# Minibinder variants against 6-carboxy-5,6,7,8-tetrahydropterin synthase

The target is a bacterial 6-carboxy-5,6,7,8-tetrahydropterin synthase.

Target sequence: MFELMVETSFSAAHRLKVGNKKCENLHGHNWKVQLFLSANELNKAGIVLDFKEAKRRLKKVAEPLDHSYLNELPFFKKIGPTSENIAGYLYQKLKVLFAKNKKIKINKVTVWESEGSTASYFS

Starting binder sequence: GVKLSKKEIKKIRKKLEKMKGNDEAFVNLAAFILKNSGGKISSKEFRKVAKSQSAESMIKLIQKYLKSKKFLKKLLKKVQ

In silico complex, binder last:
Amino acid sequence: MFELMVETSFSAAHRLKVGNKKCENLHGHNWKVQLFLSANELNKAGIVLDFKEAKRRLKKVAEPLDHSYLNELPFFKKIGPTSENIAGYLYQKLKVLFAKNKKIKINKVTVWESEGSTASYFS
Amino acid sequence: GVKLSKKEIKKIRKKLEKMKGNDEAFVNLAAFILKNSGGKISSKEFRKVAKSQSAESMIKLIQKYLKSKKFLKKLLKKVQ
Repeated sequence: MFELMVETSFSAAHRLKVGNKKCENLHGHNWKVQLFLSANELNKAGIVLDFKEAKRRLKKVAEPLDHSYLNELPFFKKIGPTSENIAGYLYQKLKVLFAKNKKIKINKVTVWESEGSTASYFS
Repeated sequence: GVKLSKKEIKKIRKKLEKMKGNDEAFVNLAAFILKNSGGKISSKEFRKVAKSQSAESMIKLIQKYLKSKKFLKKLLKKVQ
């Protein structure tokens, strides 16, 4: 089994109203996003997938979040834009883009809210 | 909205020019204006202004939406 990781980033603002007053502040982060892929087989070129193509798909699903106020995006109006829910959102969008790659599994999507603080969504 | 003097605009513009290239800083500044807004900033306008990194666009956002000049001191701290 082989595993690949590609990453990108985006900058966005969010407000979380659940919990204490510190979580109610509206503020922005630079978010890092990591996509982990696996496969049991290599293609004829000896790779799982071209890293440029994997990164292109990751950037495509992250682009609508970039420079946005996440709370006003349709997906986040009811479930709030926590790092956990951002990871879940990105995973679901990537699942669509990888649907034709039947030999490739999306293992997880990891979102870094800051250095040392991550949330992941697993299959 | 607020009316800004020529002196206030010059000070804000100078600080915003030093911020160019800092995506997080512009997103945070737009978020501050939204938080202290006398009206609603649309998602489209928020993204357009934050992504532009234009001092002129951000000054217009301040003038249109900032609730009161009492927030100007805190706003200037955000641009540092």

All structures and binding effects here are model predictions, and experiments might show otherwise.

## D23G and K70E

D23G with K70E has lower predicted affinity than the starting design, which remains the running best. In binder helix 2, D23 hydrogen-bonds to and packs against target H67, whereas glycine only grazes target S11, N30 and H67. Binder position 70 makes no lasting target contact either way. The lost hydrogen bond may matter, but neither mutation is tested alone.

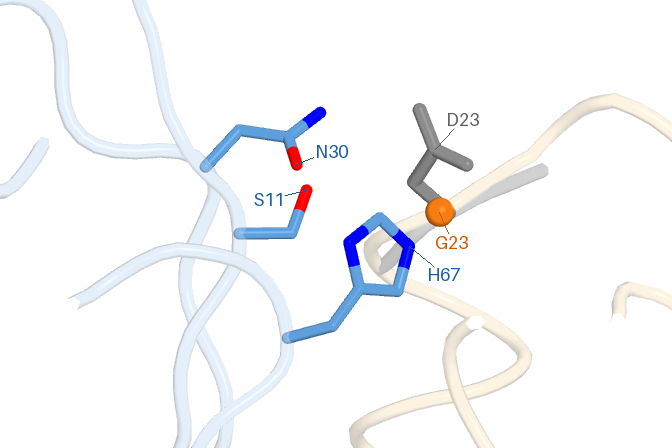
D23G near target S11, N30 and H67, with the old side chain in gray, the new residue in orange and target residues in blue. In every panel, a dashed line is a polar contact in that particular model; the text follows the consensus of the predictions, so the two can differ.

## V27F and A31F

Predicted affinity is much lower with V27F and A31F, and the variant has no reliable pose. Both positions lie in binder helix 2, where V27 rests on target S11, A12, A13 and H67, and A31 on target L26. Aromatic rings may be too bulky for this close approach.

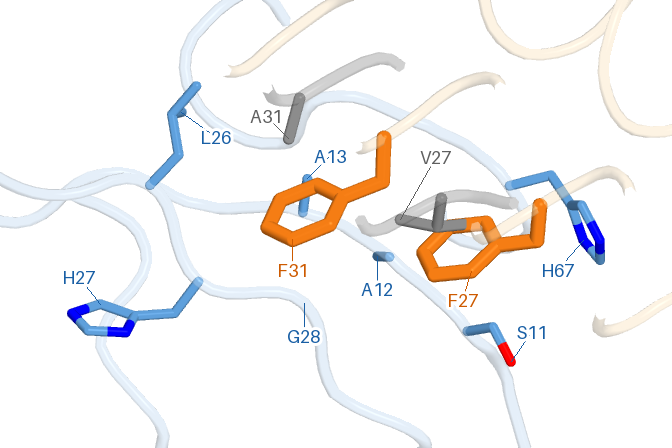
V27F and A31F with target S11, A12, A13, L26, H27, G28 and H67.

## E24N, R47S and K51E

E24N, R47S and K51E give much lower predicted affinity, leaving the binder's placement uncertain. Binder E24 originally lies against target H29 and N30. In helix 3, R47 and K51 form salt bridges with target E63, and R47 also hydrogen-bonds to the target backbone at E63 and D66. Replacing these positive charges with serine and glutamate plausibly turns attraction into repulsion.

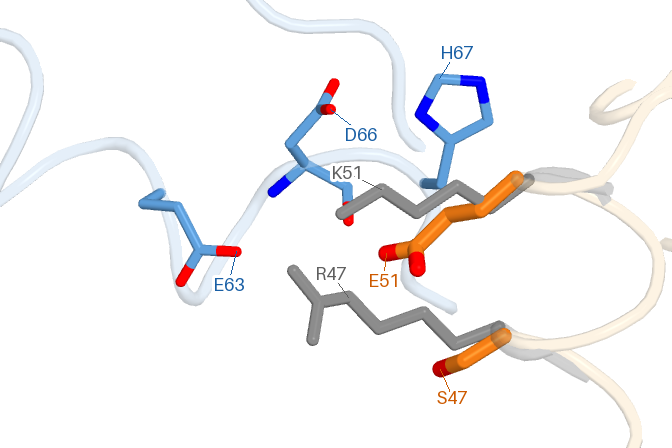
R47S and K51E overlaid on the earlier design's pose, beside target E63, D66 and H67.

## E24D and A31P

With E24D and A31P, predicted affinity is far lower and no dependable pose emerges. Aspartate shortens the binder side chain that hydrogen-bonds to the backbone of target N30. Proline, which lacks an amide hydrogen, may distort helix 2 where A31 meets target L26.

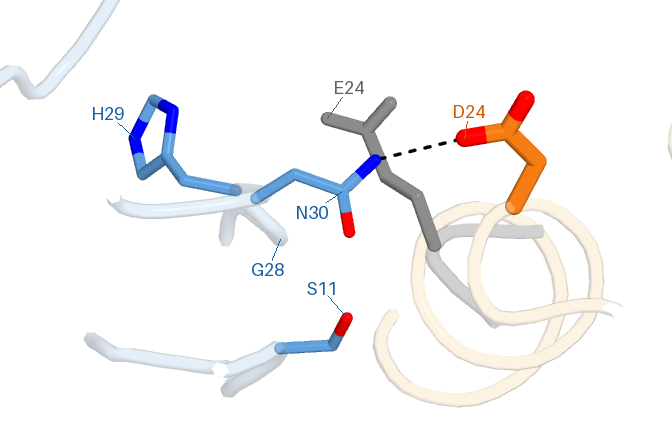
E24D beside target S11, G28, H29 and N30.

## V27R and R47K

The V27R and R47K variant has much lower predicted affinity and cannot be placed reliably. Lysine preserves the binder charge facing target E63. V27R is the more drastic change, putting a long, charged side chain where valine fits against target S11, A12, A13 and H67, so it seems the likelier cause.

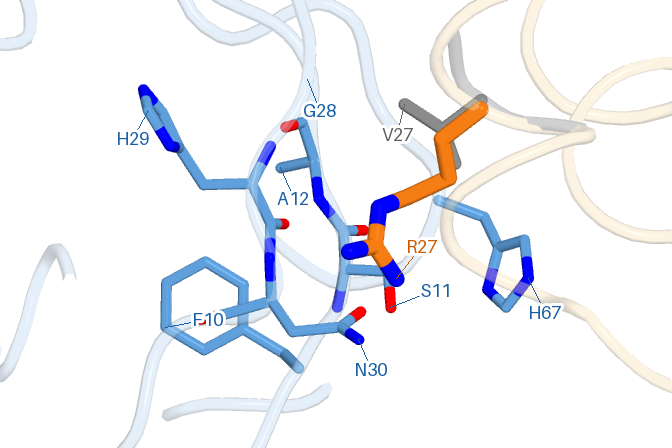
V27R overlaid on the earlier design's pose, among target F10, S11, A12, G28, H29, N30 and H67.

## A31I, F46H and R47E

Combining A31I, F46H and R47E makes predicted affinity much lower, with no clear binding geometry. Isoleucine adds bulk where the binder meets target L26, histidine makes the ring facing target S68 and Y69 more polar, and glutamate reverses the charge beside target E63. Any of these could contribute.

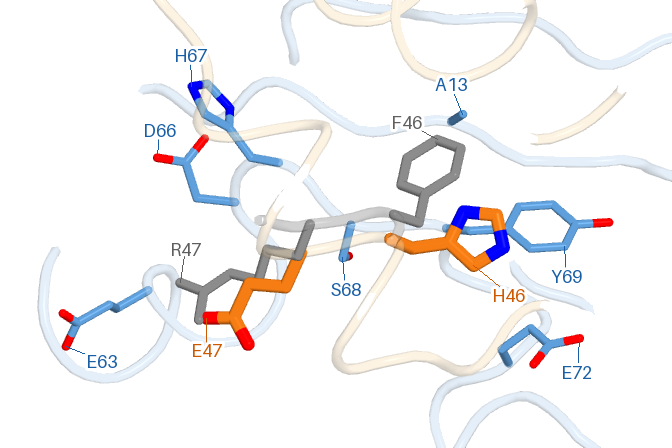
F46H and R47E with target A13, E63, D66, H67, S68, Y69 and E72.

## N28S and R47N

Predicted affinity is far lower for N28S with R47N, and the pose is unresolved. Binder N28 hydrogen-bonds to the backbone of target G28, which the shorter serine may not reach. Asparagine at binder position 47 lacks arginine's length and cannot form its salt bridge with target E63. The starting design is still the running best.

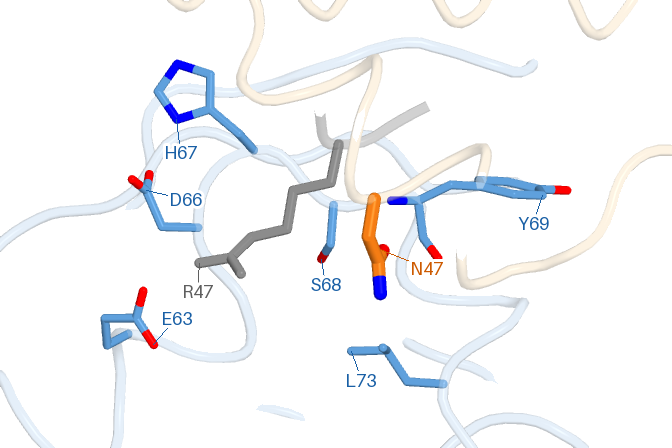
R47N overlaid on the earlier design's pose, near target E63, D66, H67, S68, Y69 and L73.

## D23G, N28F and K35E

D23G, N28F and K35E together give higher predicted affinity, and this variant becomes the running best. In binder helix 2, F28 trades the hydrogen bond to target G28 for packing on target L26 and H27. Binder E35 gives up lysine's hydrogen bond to target N25, forms a salt bridge with target R15, packs on target L26 and Y69, and hydrogen-bonds to that tyrosine.

Binder G23 again barely reaches the target, and binder A31 now also touches target Y69. Added hydrophobic packing and a matched charge probably explain the gain, though no mutation is isolated.

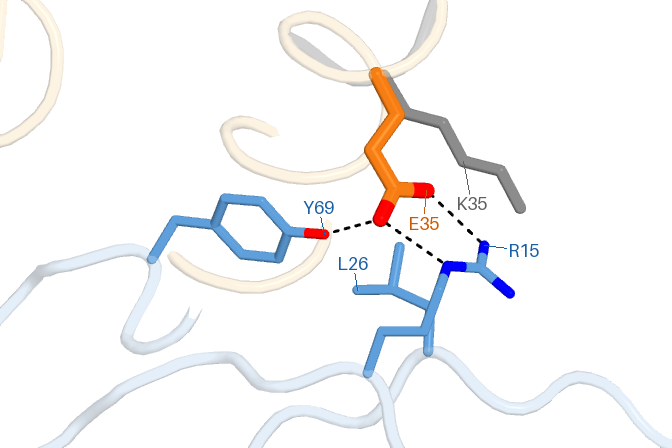
K35E beside target R15, L26 and Y69, with the old binder overlaid on the new pose.

## K78E and V79L

K78E with V79L leaves predicted affinity about the same, and neither mutation is kept. In binder helix 5, K78 loses a salt bridge with target E24, while position 79 has no persistent target contact before or after. That salt bridge appears dispensable.

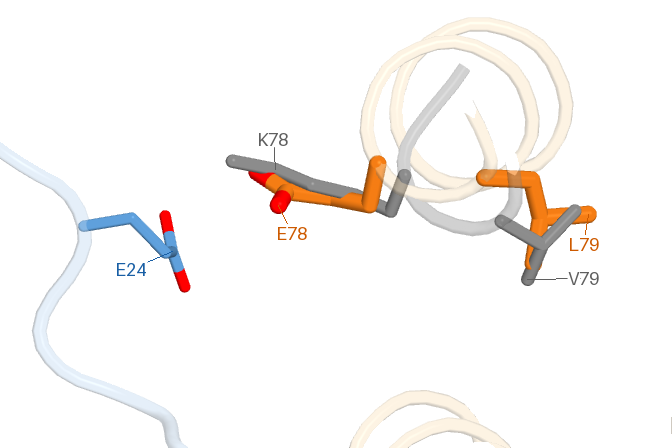
K78E and V79L, shown with target E24.

## E24A, L34A and R47K

Predicted affinity is essentially unchanged by E24A, L34A and R47K, so the running best stays. Binder A24 still packs on target G28 and H29, and its backbone still hydrogen-bonds to target N30. Binder A34 loses leucine's packing on target Y69 and E72. Binder K47 preserves the hydrogen bond to the backbone of target D66 and touches target H67, suggesting that either long, positive side chain can serve here.

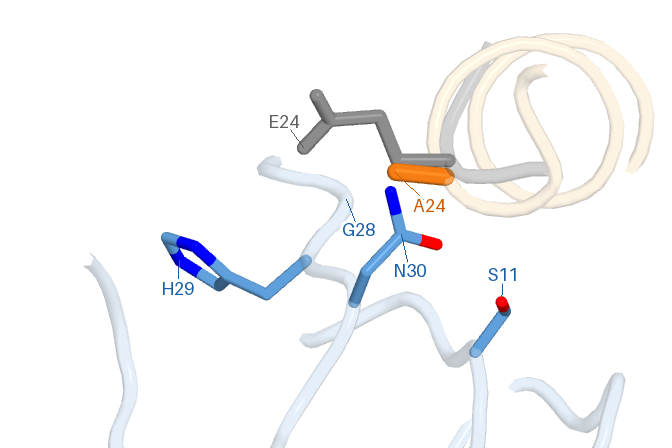
E24A with target S11, G28, H29 and N30.

## F28Y and F46N

F28Y and F46N result in lower predicted affinity. Binder Y28 packs on target L26 and H27 just as phenylalanine does, but binder N46 loses the ring's packing on target H67, S68 and Y69. That loss is the likelier cause, and salt bridges gained from binder R47 and K51 to target E63 do not compensate.

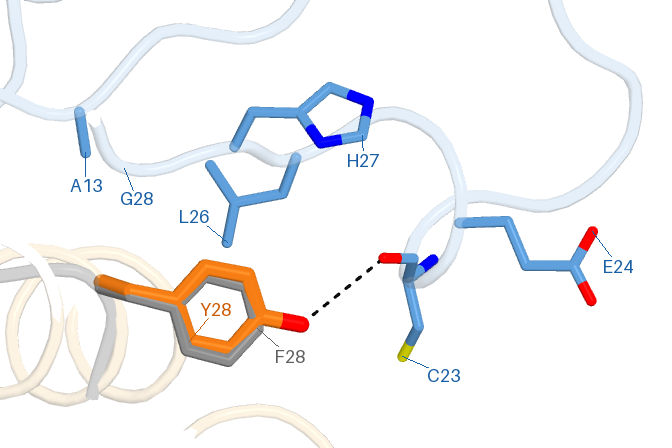
F28Y among target A13, C23, E24, L26, H27 and G28.

## V27A and A50M

For V27A with A50M, predicted affinity is much lower and the binder has no trustworthy placement. Binder V27 and A50 both touch target H67, from helices 2 and 3 respectively. Shrinking the valine may leave a gap, while methionine may crowd the histidine.

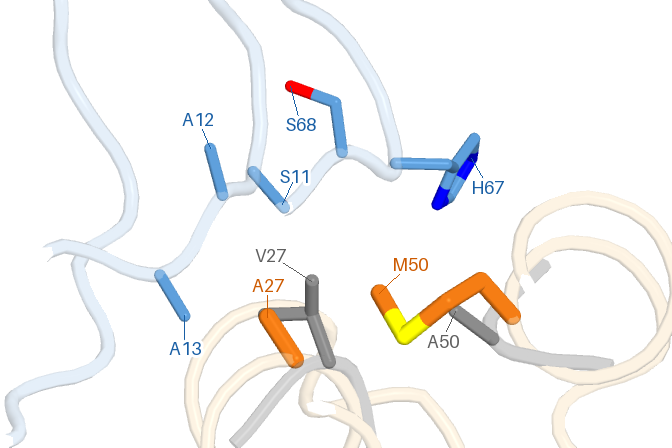
V27A and A50M around target S11, A12, A13, H67 and S68.

## L34F and F46L

L34F and F46L yield similar predicted affinity and are not carried forward. Binder F34 takes over leucine's packing on target Y69 and E72. Binder L46 keeps contact with target Y69 but loses H67 and S68. Compared with the earlier asparagine, this suggests that hydrophobic character matters more at position 46 than aromaticity.

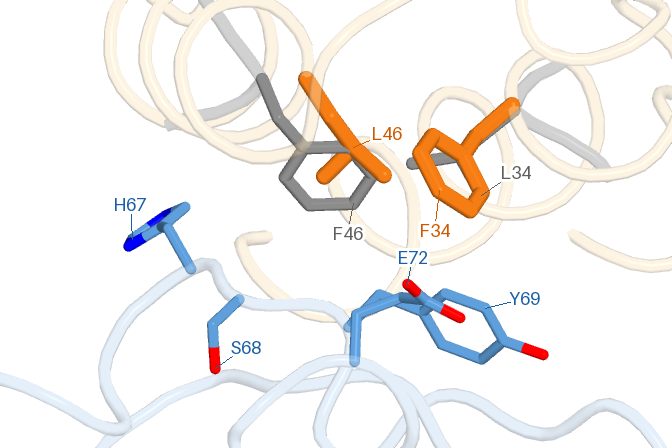
F46L and L34F near target H67, S68, Y69 and E72.

## E24A and S43R

Predicted affinity is higher with E24A and S43R, making this the new running best. Binder A24 retains its packing on target G28 and H29 and its backbone hydrogen bond to target N30. In binder helix 3, S43 has no stable target contact, whereas the longer arginine hydrogen-bonds to target S68 and the backbone of target P64. Binder R47 also regains its salt bridge with target E63. Since E24A appeared earlier in a neutral variant, S43R probably contributes more, although it is never tested alone.

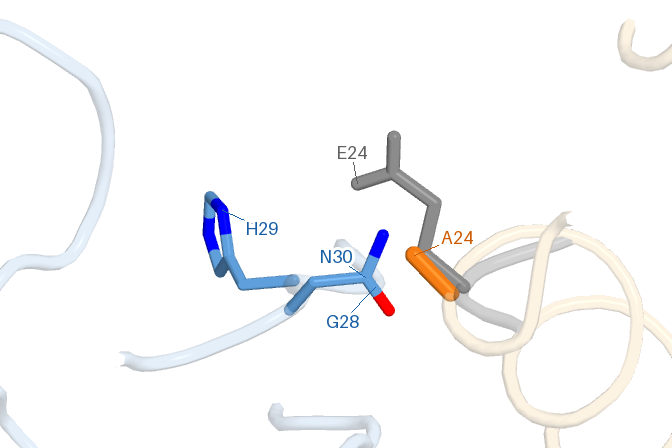
E24A against target G28, H29 and N30.

## V27A and F32L

The pair V27A and F32L has lower predicted affinity. Of valine's target partners, binder A27 keeps A12 and loses S11, A13 and H67. Binder L32 still packs on target L26, as phenylalanine does, so the underfilled site at position 27 is the more plausible explanation.

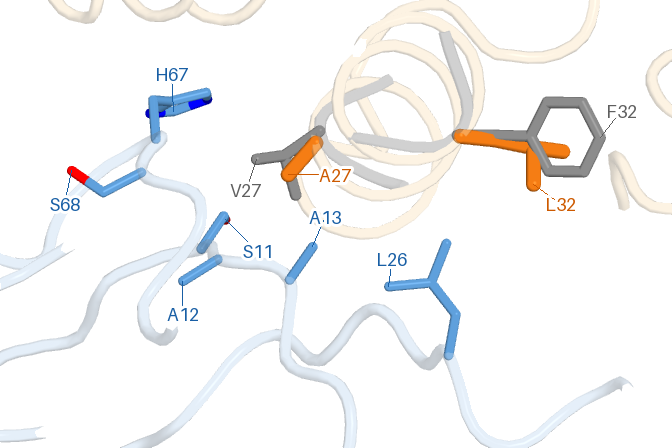
V27A and F32L with target S11, A12, A13, L26, H67 and S68.

## A24L and F28L

With A24L and F28L, predicted affinity is lower. Binder L24 still meets target G28 and H29 but loses the backbone hydrogen bond to target N30. Binder L28 keeps target L26 and H27 and adds G28. Binder V27 also leaves target S11, and binder E35 stops packing on target L26, hinting that helix 2 sits less snugly.

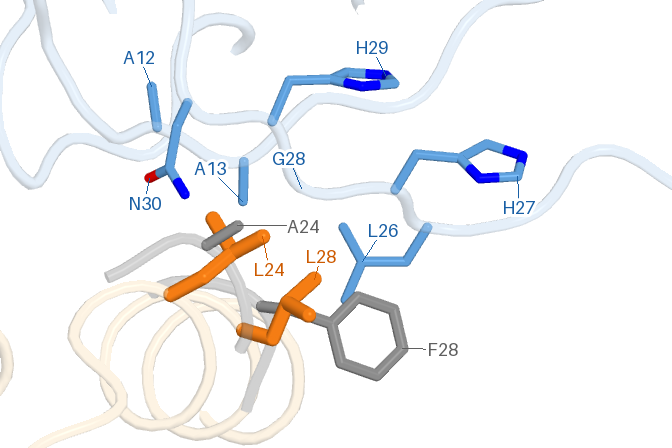
A24L and F28L among target A12, A13, L26, H27, G28, H29 and N30.

## F28P and R43A

F28P with R43A gives far lower predicted affinity. Binder P28 still packs on target L26 and H27 and adds A13 and G28, but proline probably strains helix 2. Binder A43 loses arginine's hydrogen bonds to target P64 and S68. Either mutation could drive the drop, and the running best stands.

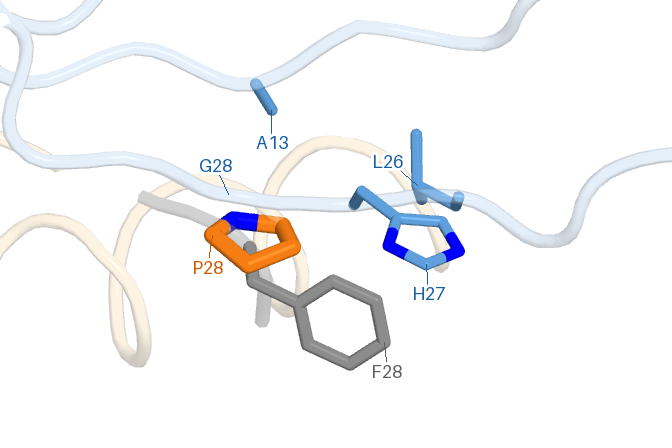
F28P beside target A13, L26, H27 and G28.

## The final design

The best design overall carries D23G, E24A, N28F, K35E and S43R. Its predicted affinity is much higher than the starting design's, and its interface is modelled with confidence.

Final binder sequence: GVKLSKKEIKKIRKKLEKMKGNGAAFVFLAAFILENSGGKISRKEFRKVAKSQSAESMIKLIQKYLKSKKFLKKLLKKVQ

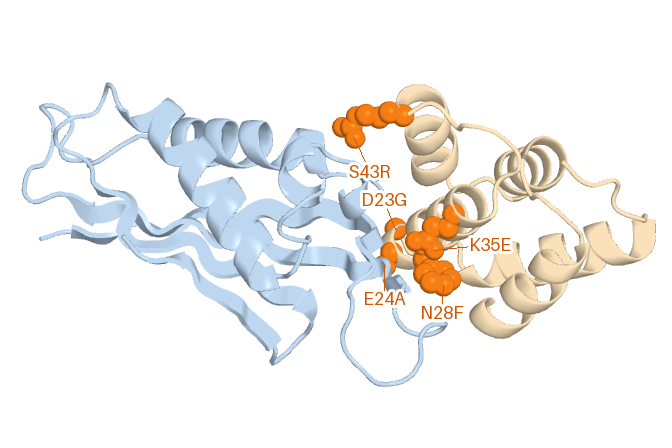
The whole final complex, with the target pale blue, the binder pale orange and side chains that differ from the start as orange spheres.

## What this target wants

Binder helices 2 and 3 carry the interface. Every variant combines mutations, so preferences at single positions are inferences.

In helix 2, the predictions favor alanine at 24 against target G28 and H29, valine at 27 against target S11, A12, A13 and H67, and alanine at 31 against target L26 and Y69. They also favor phenylalanine at 28 over target L26 and H27, and glutamate at 35 to pair with target R15 and Y69.

In helix 3, they favor arginine at 43 to reach target P64 and S68, a sizeable hydrophobic residue at 46 on target Y69, arginine or lysine at 47 near target E63 and D66, and alanine at 50 beside target H67. Binder positions 34, 78 and 79 look tolerant.

The predictions argue against proline in helix 2, resizing V27, adding bulk at 31 or 50, polar residues at 46, and removing or reversing the positive charges that face target E63.